Side chains at the interface of a guanylate kinase minibinder

The target is guanylate kinase from Nitrosomonas europaea: MSCLFVISAPSGAGKTSVIRTLLQTDINLTLSISYTTRPPRRDEKNGHDYFFVDHATFKDMQARGEFLESAEVHGNLYGTSRKWIEETMAAEQDVLLEIDCQGAQQIRTVYPQAASIFILPPSMEALKQRLEQRGQDENKVIERRLAAARSEISHVNRFDYVVVNHELETAARDVASIVQAERLKTIRQLVRQRSLIAEFS

The starting design is a minibinder of 81 residues: SEELEDAMYDFLEHQARYLSRLYKPHPDDKDAQRVKAMFEELFDFYDEAVERGMTKEDVDKFFERFDEFFEEHVKLQEKLQ

Predicted structure:
């Protein structure tokens, strides 16, 4: 029985780097890539950052019920493929879904067995410094991004796991430990180890 | 700069998807409609500024408008809990 993992973090907490590190070391974990109708920006690649589709294709997928969730934002459509997630899990791969904290709550409503993980920066000061390093932002820009991050962090108590990103490799190892612990749960192991368990009957 | 513009876009996109999911259950709520409209105007301002060549004054005005939006968003989020 495959696992579904949902991971959220405020901007600047290092979620993307943690996910990249995790996926490089775990061949049985696959990232769910969102679909969008907006064009690729700068260096974005189809199948990596998003699946970029035209509006008609997205609407056809939506009409066929292929999205677990979808949103329309500023004339562009965004969606998480239910079909892709279910097919991937049926092929005995575990799925990682990167989504905001409201999306994570909605996914848990549909899949109560999904494991949810929230990545925290080690302090508000560390988050501020990371946001400053991303660009040449003025103090006013940084303060508003911090305010938005505080709002998103206020939902942390709804998550099964919290990982503090003090250091990238340690945070990635902590998430990997969660992934492995979920794989070892009885409900999944009874399926995966069926032949071994049958030997003791 | 391109780096700043990309950072602002990423921020807008993240907030937009979060707001869409937060307010989706409340399609007829007047406050939610207003807050969504404020955000759409902010996004429109961003697009226009990028197309013209974004100035320092555009950035300052963007975040002033963001503050107006965010104040209303926080009030609405508390109401809907």
């Amino acid at each position: 029985m495959s696992c579904l993992f949902v991971i959220s973090a405020p901007s600047g907490a290092g979620k993307t780097s943690v996910i990249r590190t995790l996926l490089q070391t775990d061949i049985n974990l696959t990232l769910s890539i969102s679909y969008t109708t907006r064009p690729p920006r700068r260096d974005e690649k189809n199948g990596h950052d998003y699946f970029f589709v035209d509006h008609a294709t997205f609407k056809d997928m939506q009409a066929r019920g292929e999205f677990l969730e979808s949103a329309e934002v500023h004339g562009n459509l965004y969606g998480t493929s239910r079909k892709w997630i279910e097919e991937t899990m049926a092929a005995e791969q575990d799925v990682l879904l990167e989504i905001d904290c409201q999306g994570a709550q909605q996914i848990r409503t549909v899949y109560p067995q999904a494991a949810s993980i929230f990545i925290l920066p080690p302090s508000m000061e560390a988050l501020k410094q990371r946001l400053e390093q991303r660009g040449q932002d003025e103090n006013k820009v940084i303060e508003r991004r911090l305010a938005a991050a505080r709002s998103e962090i206020s939902h942390v108590n709804r998550f099964d796991y919290v990982v503090v990103n003090h250091e990238l490799e340690t945070a990635a190892r902590d998430v990997a430990s969660i992934v492995q612990a979920e794989r070892l749960k009885t409900i999944r192991q009874l399926v995966r180890q069926r032949s071994l368990i049958a030997e003791f009957s | 700069s391109e780096e700043l513009e990309d950072a602002m876009y990423d921020f807008l996109e993240h907030q937009a998807r979060y707001l869409s999911r937060l307010y989706k259950p409340h399609p007829d709520d007047k406050d939610a409609q207003r807050v969504k409209a404020m955000f759409e105007e902010l996004f429109d301002f961003y697009d226009e500024a990028v197309e013209r060549g974004m100035t320092k004054e555009d950035v300052d005005k963007f975040f002033e408008r963001f503050d107006e939006f965010f104040e209303e968003h926080v009030k609405l989020q508390e109401k809907l809990q």

The site offers an arginine-rich loop (R38, R41, R42), a patch formed by V73, H74 and Y78, the acidic pair E69 and D100, and a helical stretch from K140 to R158. The binder's first helix reaches all these regions, its second meets target H74, and its third lies against the helical stretch.

All structures and changes in binding here are computed predictions, unconfirmed by measurement. Each candidate makes one edit to the baseline, the best binder so far, and is compared with it.

We begin with E13Y. Binder E13 rests against target R38 and Y78, with a salt bridge to the arginine and a hydrogen bond to the tyrosine. True or false: this edit changes binding very little. False; predicted binding deteriorates. The tyrosine cannot be placed reliably, but losing the negative charge beside R38 is a plausible cause.

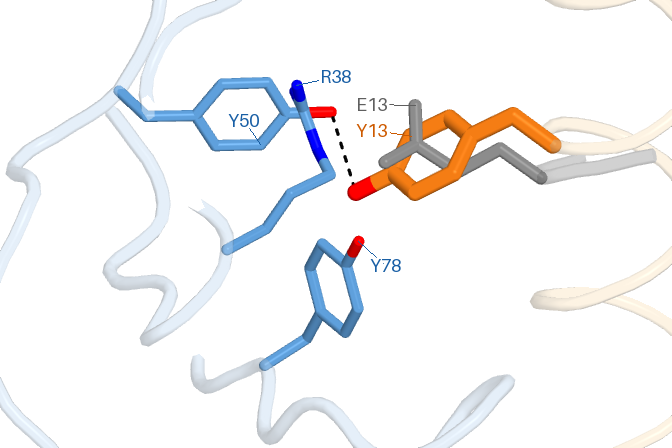
Binder edit E13Y is shown with the old side chain in gray, the new one in orange, and target R38, Y50 and Y78 in blue. Each close-up shows one of several predicted models, with close polar atoms joined by dashes; the text counts only contacts that most of the models share.

On the second helix, binder E40 leans on target H74 and hydrogen-bonds to its side chain and backbone. Is binding impaired by E40R? No, it is predicted to be preserved. The arginine only grazes H74, so those hydrogen bonds may be dispensable, or offset by a new salt bridge from binder E5 to target R42.

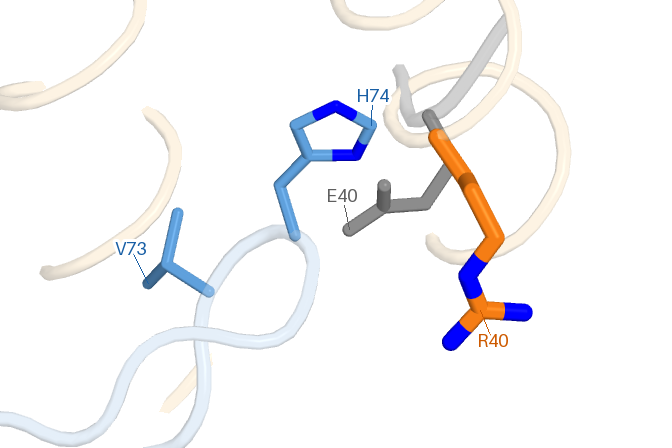
E40R is shown beside target V73 and H74.

Nearby, binder D44 just brushes target H74. Does the binder bind better with D44H? No, about the same, by prediction. The histidine's contact is equally faint, which suggests that little is at stake here.

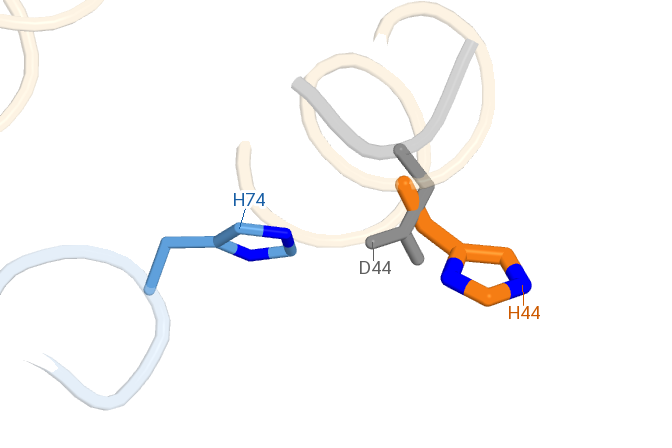
D44H is shown with target H74.

Binder K24, on the first helix, makes only glancing contact with target S70. Will the target be bound less tightly after K24H? No, it is expected to be held about as tightly. The histidine finds no lasting partner, but the lysine probably has little to lose.

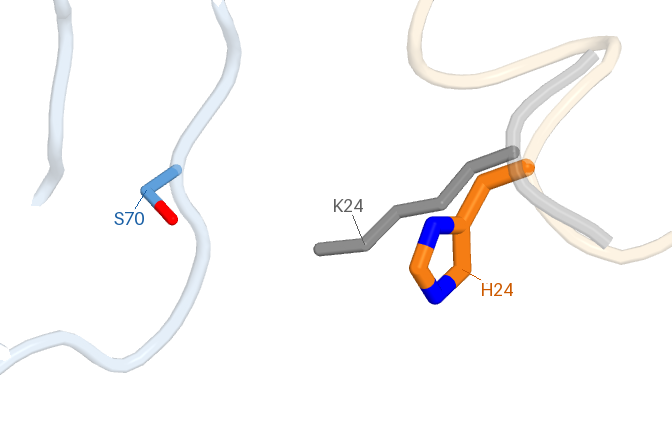
K24H is shown with target S70.

Binder A16 sits against target V73, and A16Y replaces its methyl group with a large aromatic side chain. True or false: binding changes very little. True, as computed. The tyrosine's position is uncertain, so contacts cannot tell us why. The starting design is still the baseline.

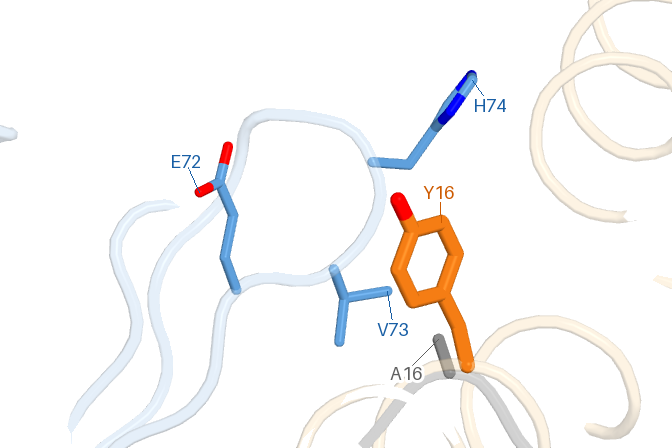
A16Y appears with target E72, V73 and H74.

Binder Y18 lies across target D100, C101 and Q102 and hydrogen-bonds to H155. Is binding impaired by Y18I? Not at all; predicted binding is enhanced, and this candidate becomes the baseline. Isoleucine stays against D100 without the bond to H155, while binder K24 gains a hydrogen bond to target S70. Perhaps the smaller side chain lets the first helix settle more comfortably.

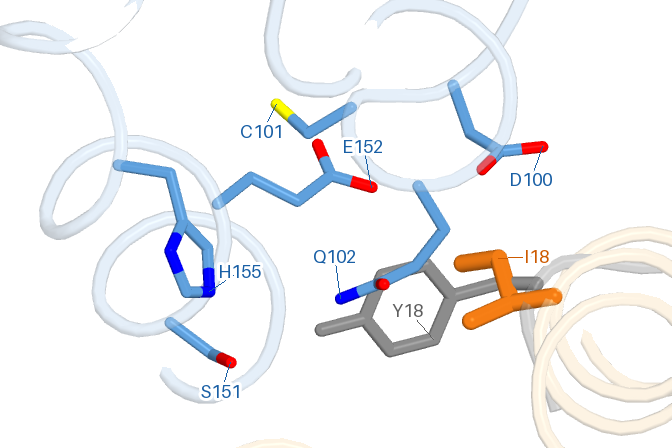
Y18I is shown among target D100, C101, Q102 and H155.

The ring of binder Y9 rests on target R41. Does the binder bind better with Y9A? No, it is predicted to bind worse, so the tyrosine stays. Alanine still touches R41, which trades its salt bridge with binder D6 for one with binder E13. A methyl group probably cannot replace the broad face that an aromatic ring offers an arginine.

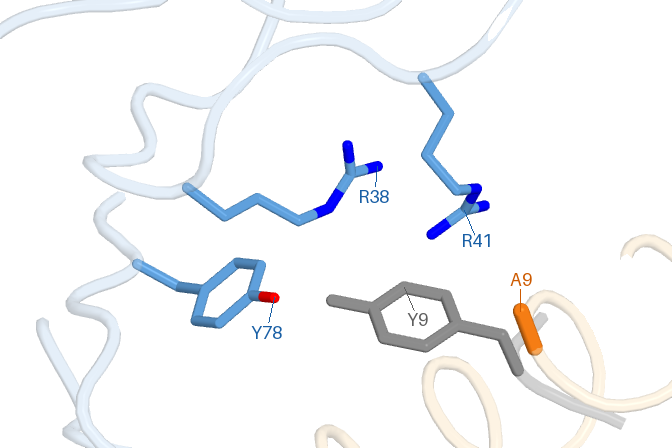
Y9A appears with target R38, R41 and Y78.

On the third helix, binder D67 forms a salt bridge with target R144. Will the target be bound less tightly after D67S? Yes, less tightly, according to the prediction, and the aspartate stays. There is no dependable structure for this candidate, but neutral serine cannot form a salt bridge, which may account for the loss.

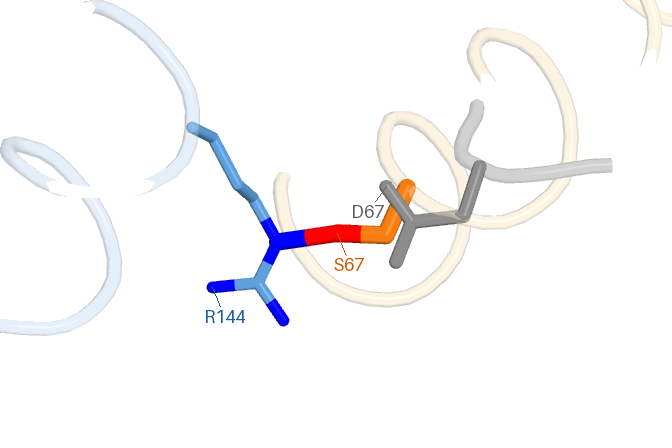
D67S is shown with target R144.

Binder D47 hydrogen-bonds to target H74. True or false: D47T changes binding very little. True; predicted binding holds steady, and the baseline stands. Threonine scarcely reaches H74, while binder D10 gains a salt bridge to target R42. As at binder position 40, hydrogen bonding to this histidine seems expendable or readily compensated.

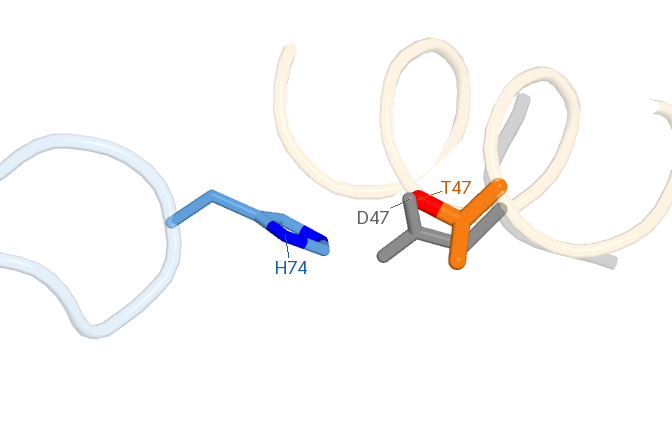
D47T is shown beside target H74.

Back on the first helix, binder R17 lies against target Y78. Is binding impaired by R17L? Not at all; it is predicted to be greatly enhanced, and the edit joins Y18I in the baseline. Leucine keeps the contact with Y78 and also meets target V73. A valine and an aromatic ring make a largely nonpolar surface, which likely suits leucine better than a charged side chain that is costly to withdraw from water.

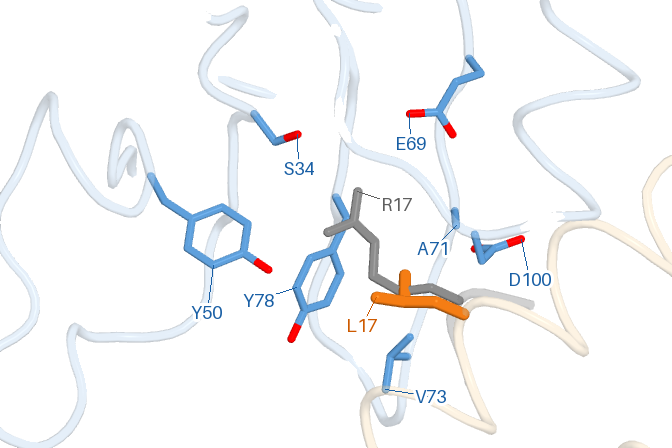
R17L is shown among target Y50, E69, V73, Y78 and D100.

Binder F11 presses against target R144, R145 and A148. Does the binder bind better with F11L? Yes, far better in the prediction, and this edit is carried forward too. Leucine rests on R144. Among the shifts around it, binder A7 meets target V141 and binder D10 forms a salt bridge with target R145, although the third helix gives up contacts with target V141 and S151. Removing the rigid ring may let the first helix fit the target more closely.

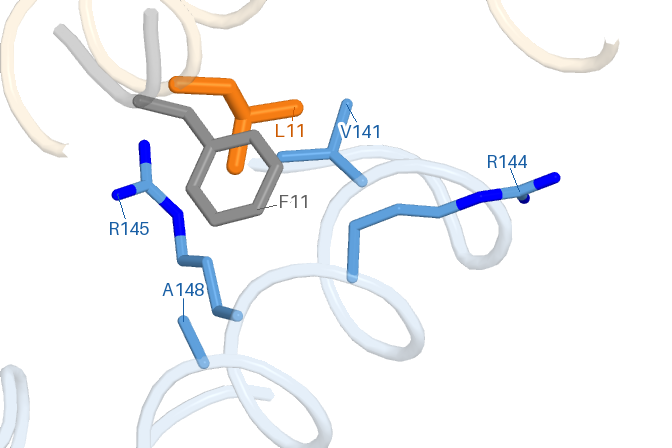
F11L appears with target V141, R144, R145 and A148.

Binder A16 still sits against target V73. Will the target be bound less tightly after A16G? No, it is expected to be bound more tightly, and glycine enters the baseline. It only skims target E72 and V73, but binder F39 now reaches V73, and binder E13 and F63 settle against target R38 and V141, respectively. This repacking may outweigh glycine's usual cost to a helix. Simple crowding is a doubtful explanation, since tyrosine is tolerated here in the starting design.

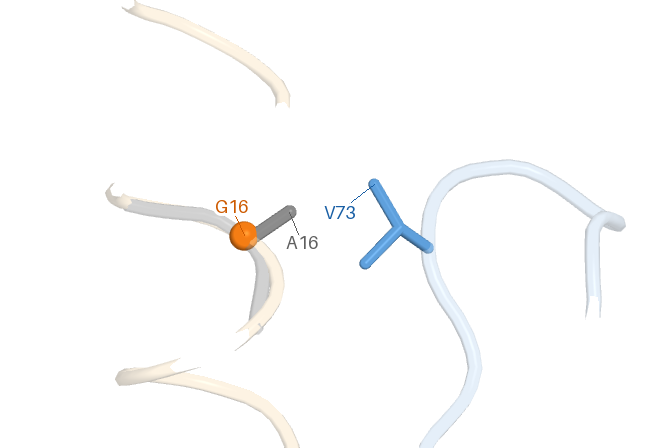
A16G is shown beside target V73.

Binder F39 now touches target V73 from the second helix, and F39Y adds a hydroxyl to its ring. Is binding impaired? No, it is preserved, as modelled. Tyrosine rests on V73 too, suggesting that the ring supplies the contact and the hydroxyl adds little. The baseline keeps phenylalanine.

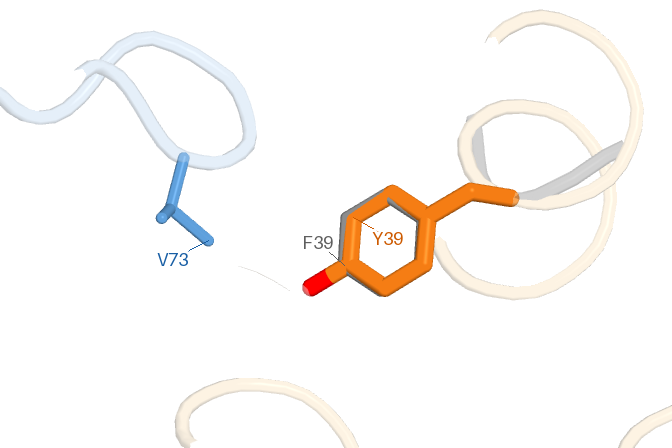
F39Y is shown with target V73.

Binder H14 hydrogen-bonds to target E152. Does the binder bind better with H14K? No, predicted binding is about the same, so histidine stays. Lysine forms a salt bridge with E152, while binder R21 loses its packing against target Q106. One polar partner for the glutamate appears to serve about as well as the other.

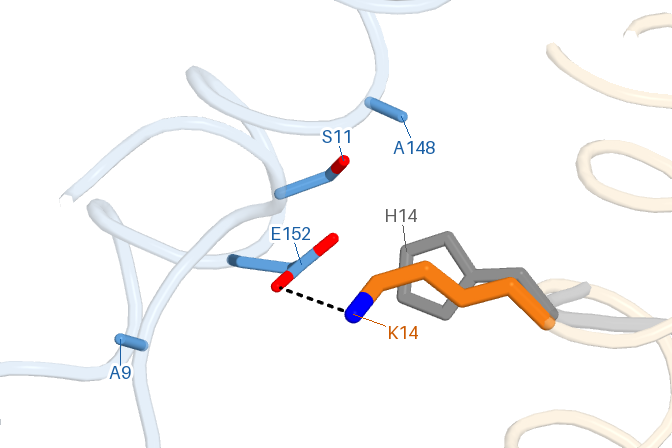
H14K appears with target A9, S11, A148 and E152.

Binder A7 lies against target V141. Will the target be bound less tightly after A7E? No, about equally tightly, by computation, and the edit is not kept. Glutamate maintains the contact with V141, presumably through the nonpolar part of its side chain, and its charge gains no salt bridge.

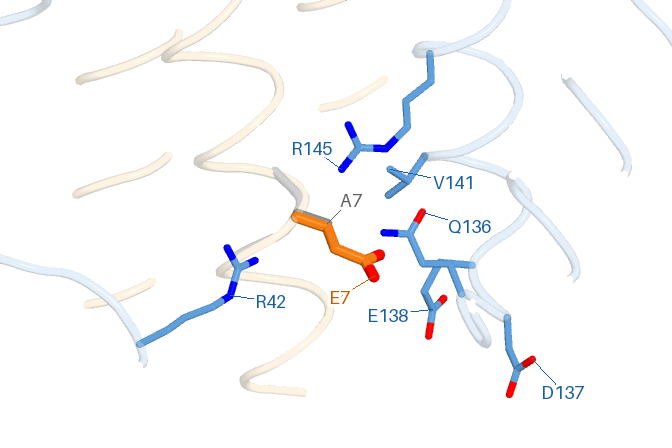
A7E is shown among target R42, E138, V141 and R145.

The best design of the series carries F11L, A16G, R17L and Y18I, and is predicted to bind far better than the start, with a confidently modelled interface. Its sequence is: SEELEDAMYDLLEHQGLILSRLYKPHPDDKDAQRVKAMFEELFDFYDEAVERGMTKEDVDKFFERFDEFFEEHVKLQEKLQ

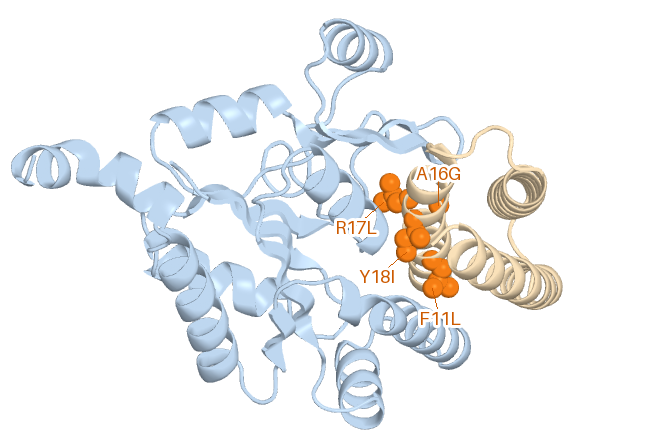
The final complex has the target in pale blue and the binder in pale orange, with orange spheres marking the side chains that differ from the start.

So what does this target want from a binder? The predictions favor moderately sized aliphatic side chains along the first helix: leucine at 17 against target V73 and Y78, leucine at 11 against target R144 and R145, and isoleucine at 18 beside target D100. The leucines bring the largest predicted gains. Glycine is favored at 16, possibly through the way its neighbors pack.

The predictions also favor keeping acidic or aromatic partners for the target's arginines: binder E13 for R38, binder D67 for R144 and binder Y9 for R41. Binder R21 bridges target E69 and D100, and binder F63, F66 and F70 line the target's helical stretch, though no candidate tests these positions. Binder positions 7, 14, 24, 39, 40, 44 and 47 each tolerate the substitution tried.

What the predictions disfavor is removing those arginine partners, placing arginine at binder position 17 against a nonpolar patch, and using phenylalanine at 11 or tyrosine at 18 where a smaller aliphatic side chain fits.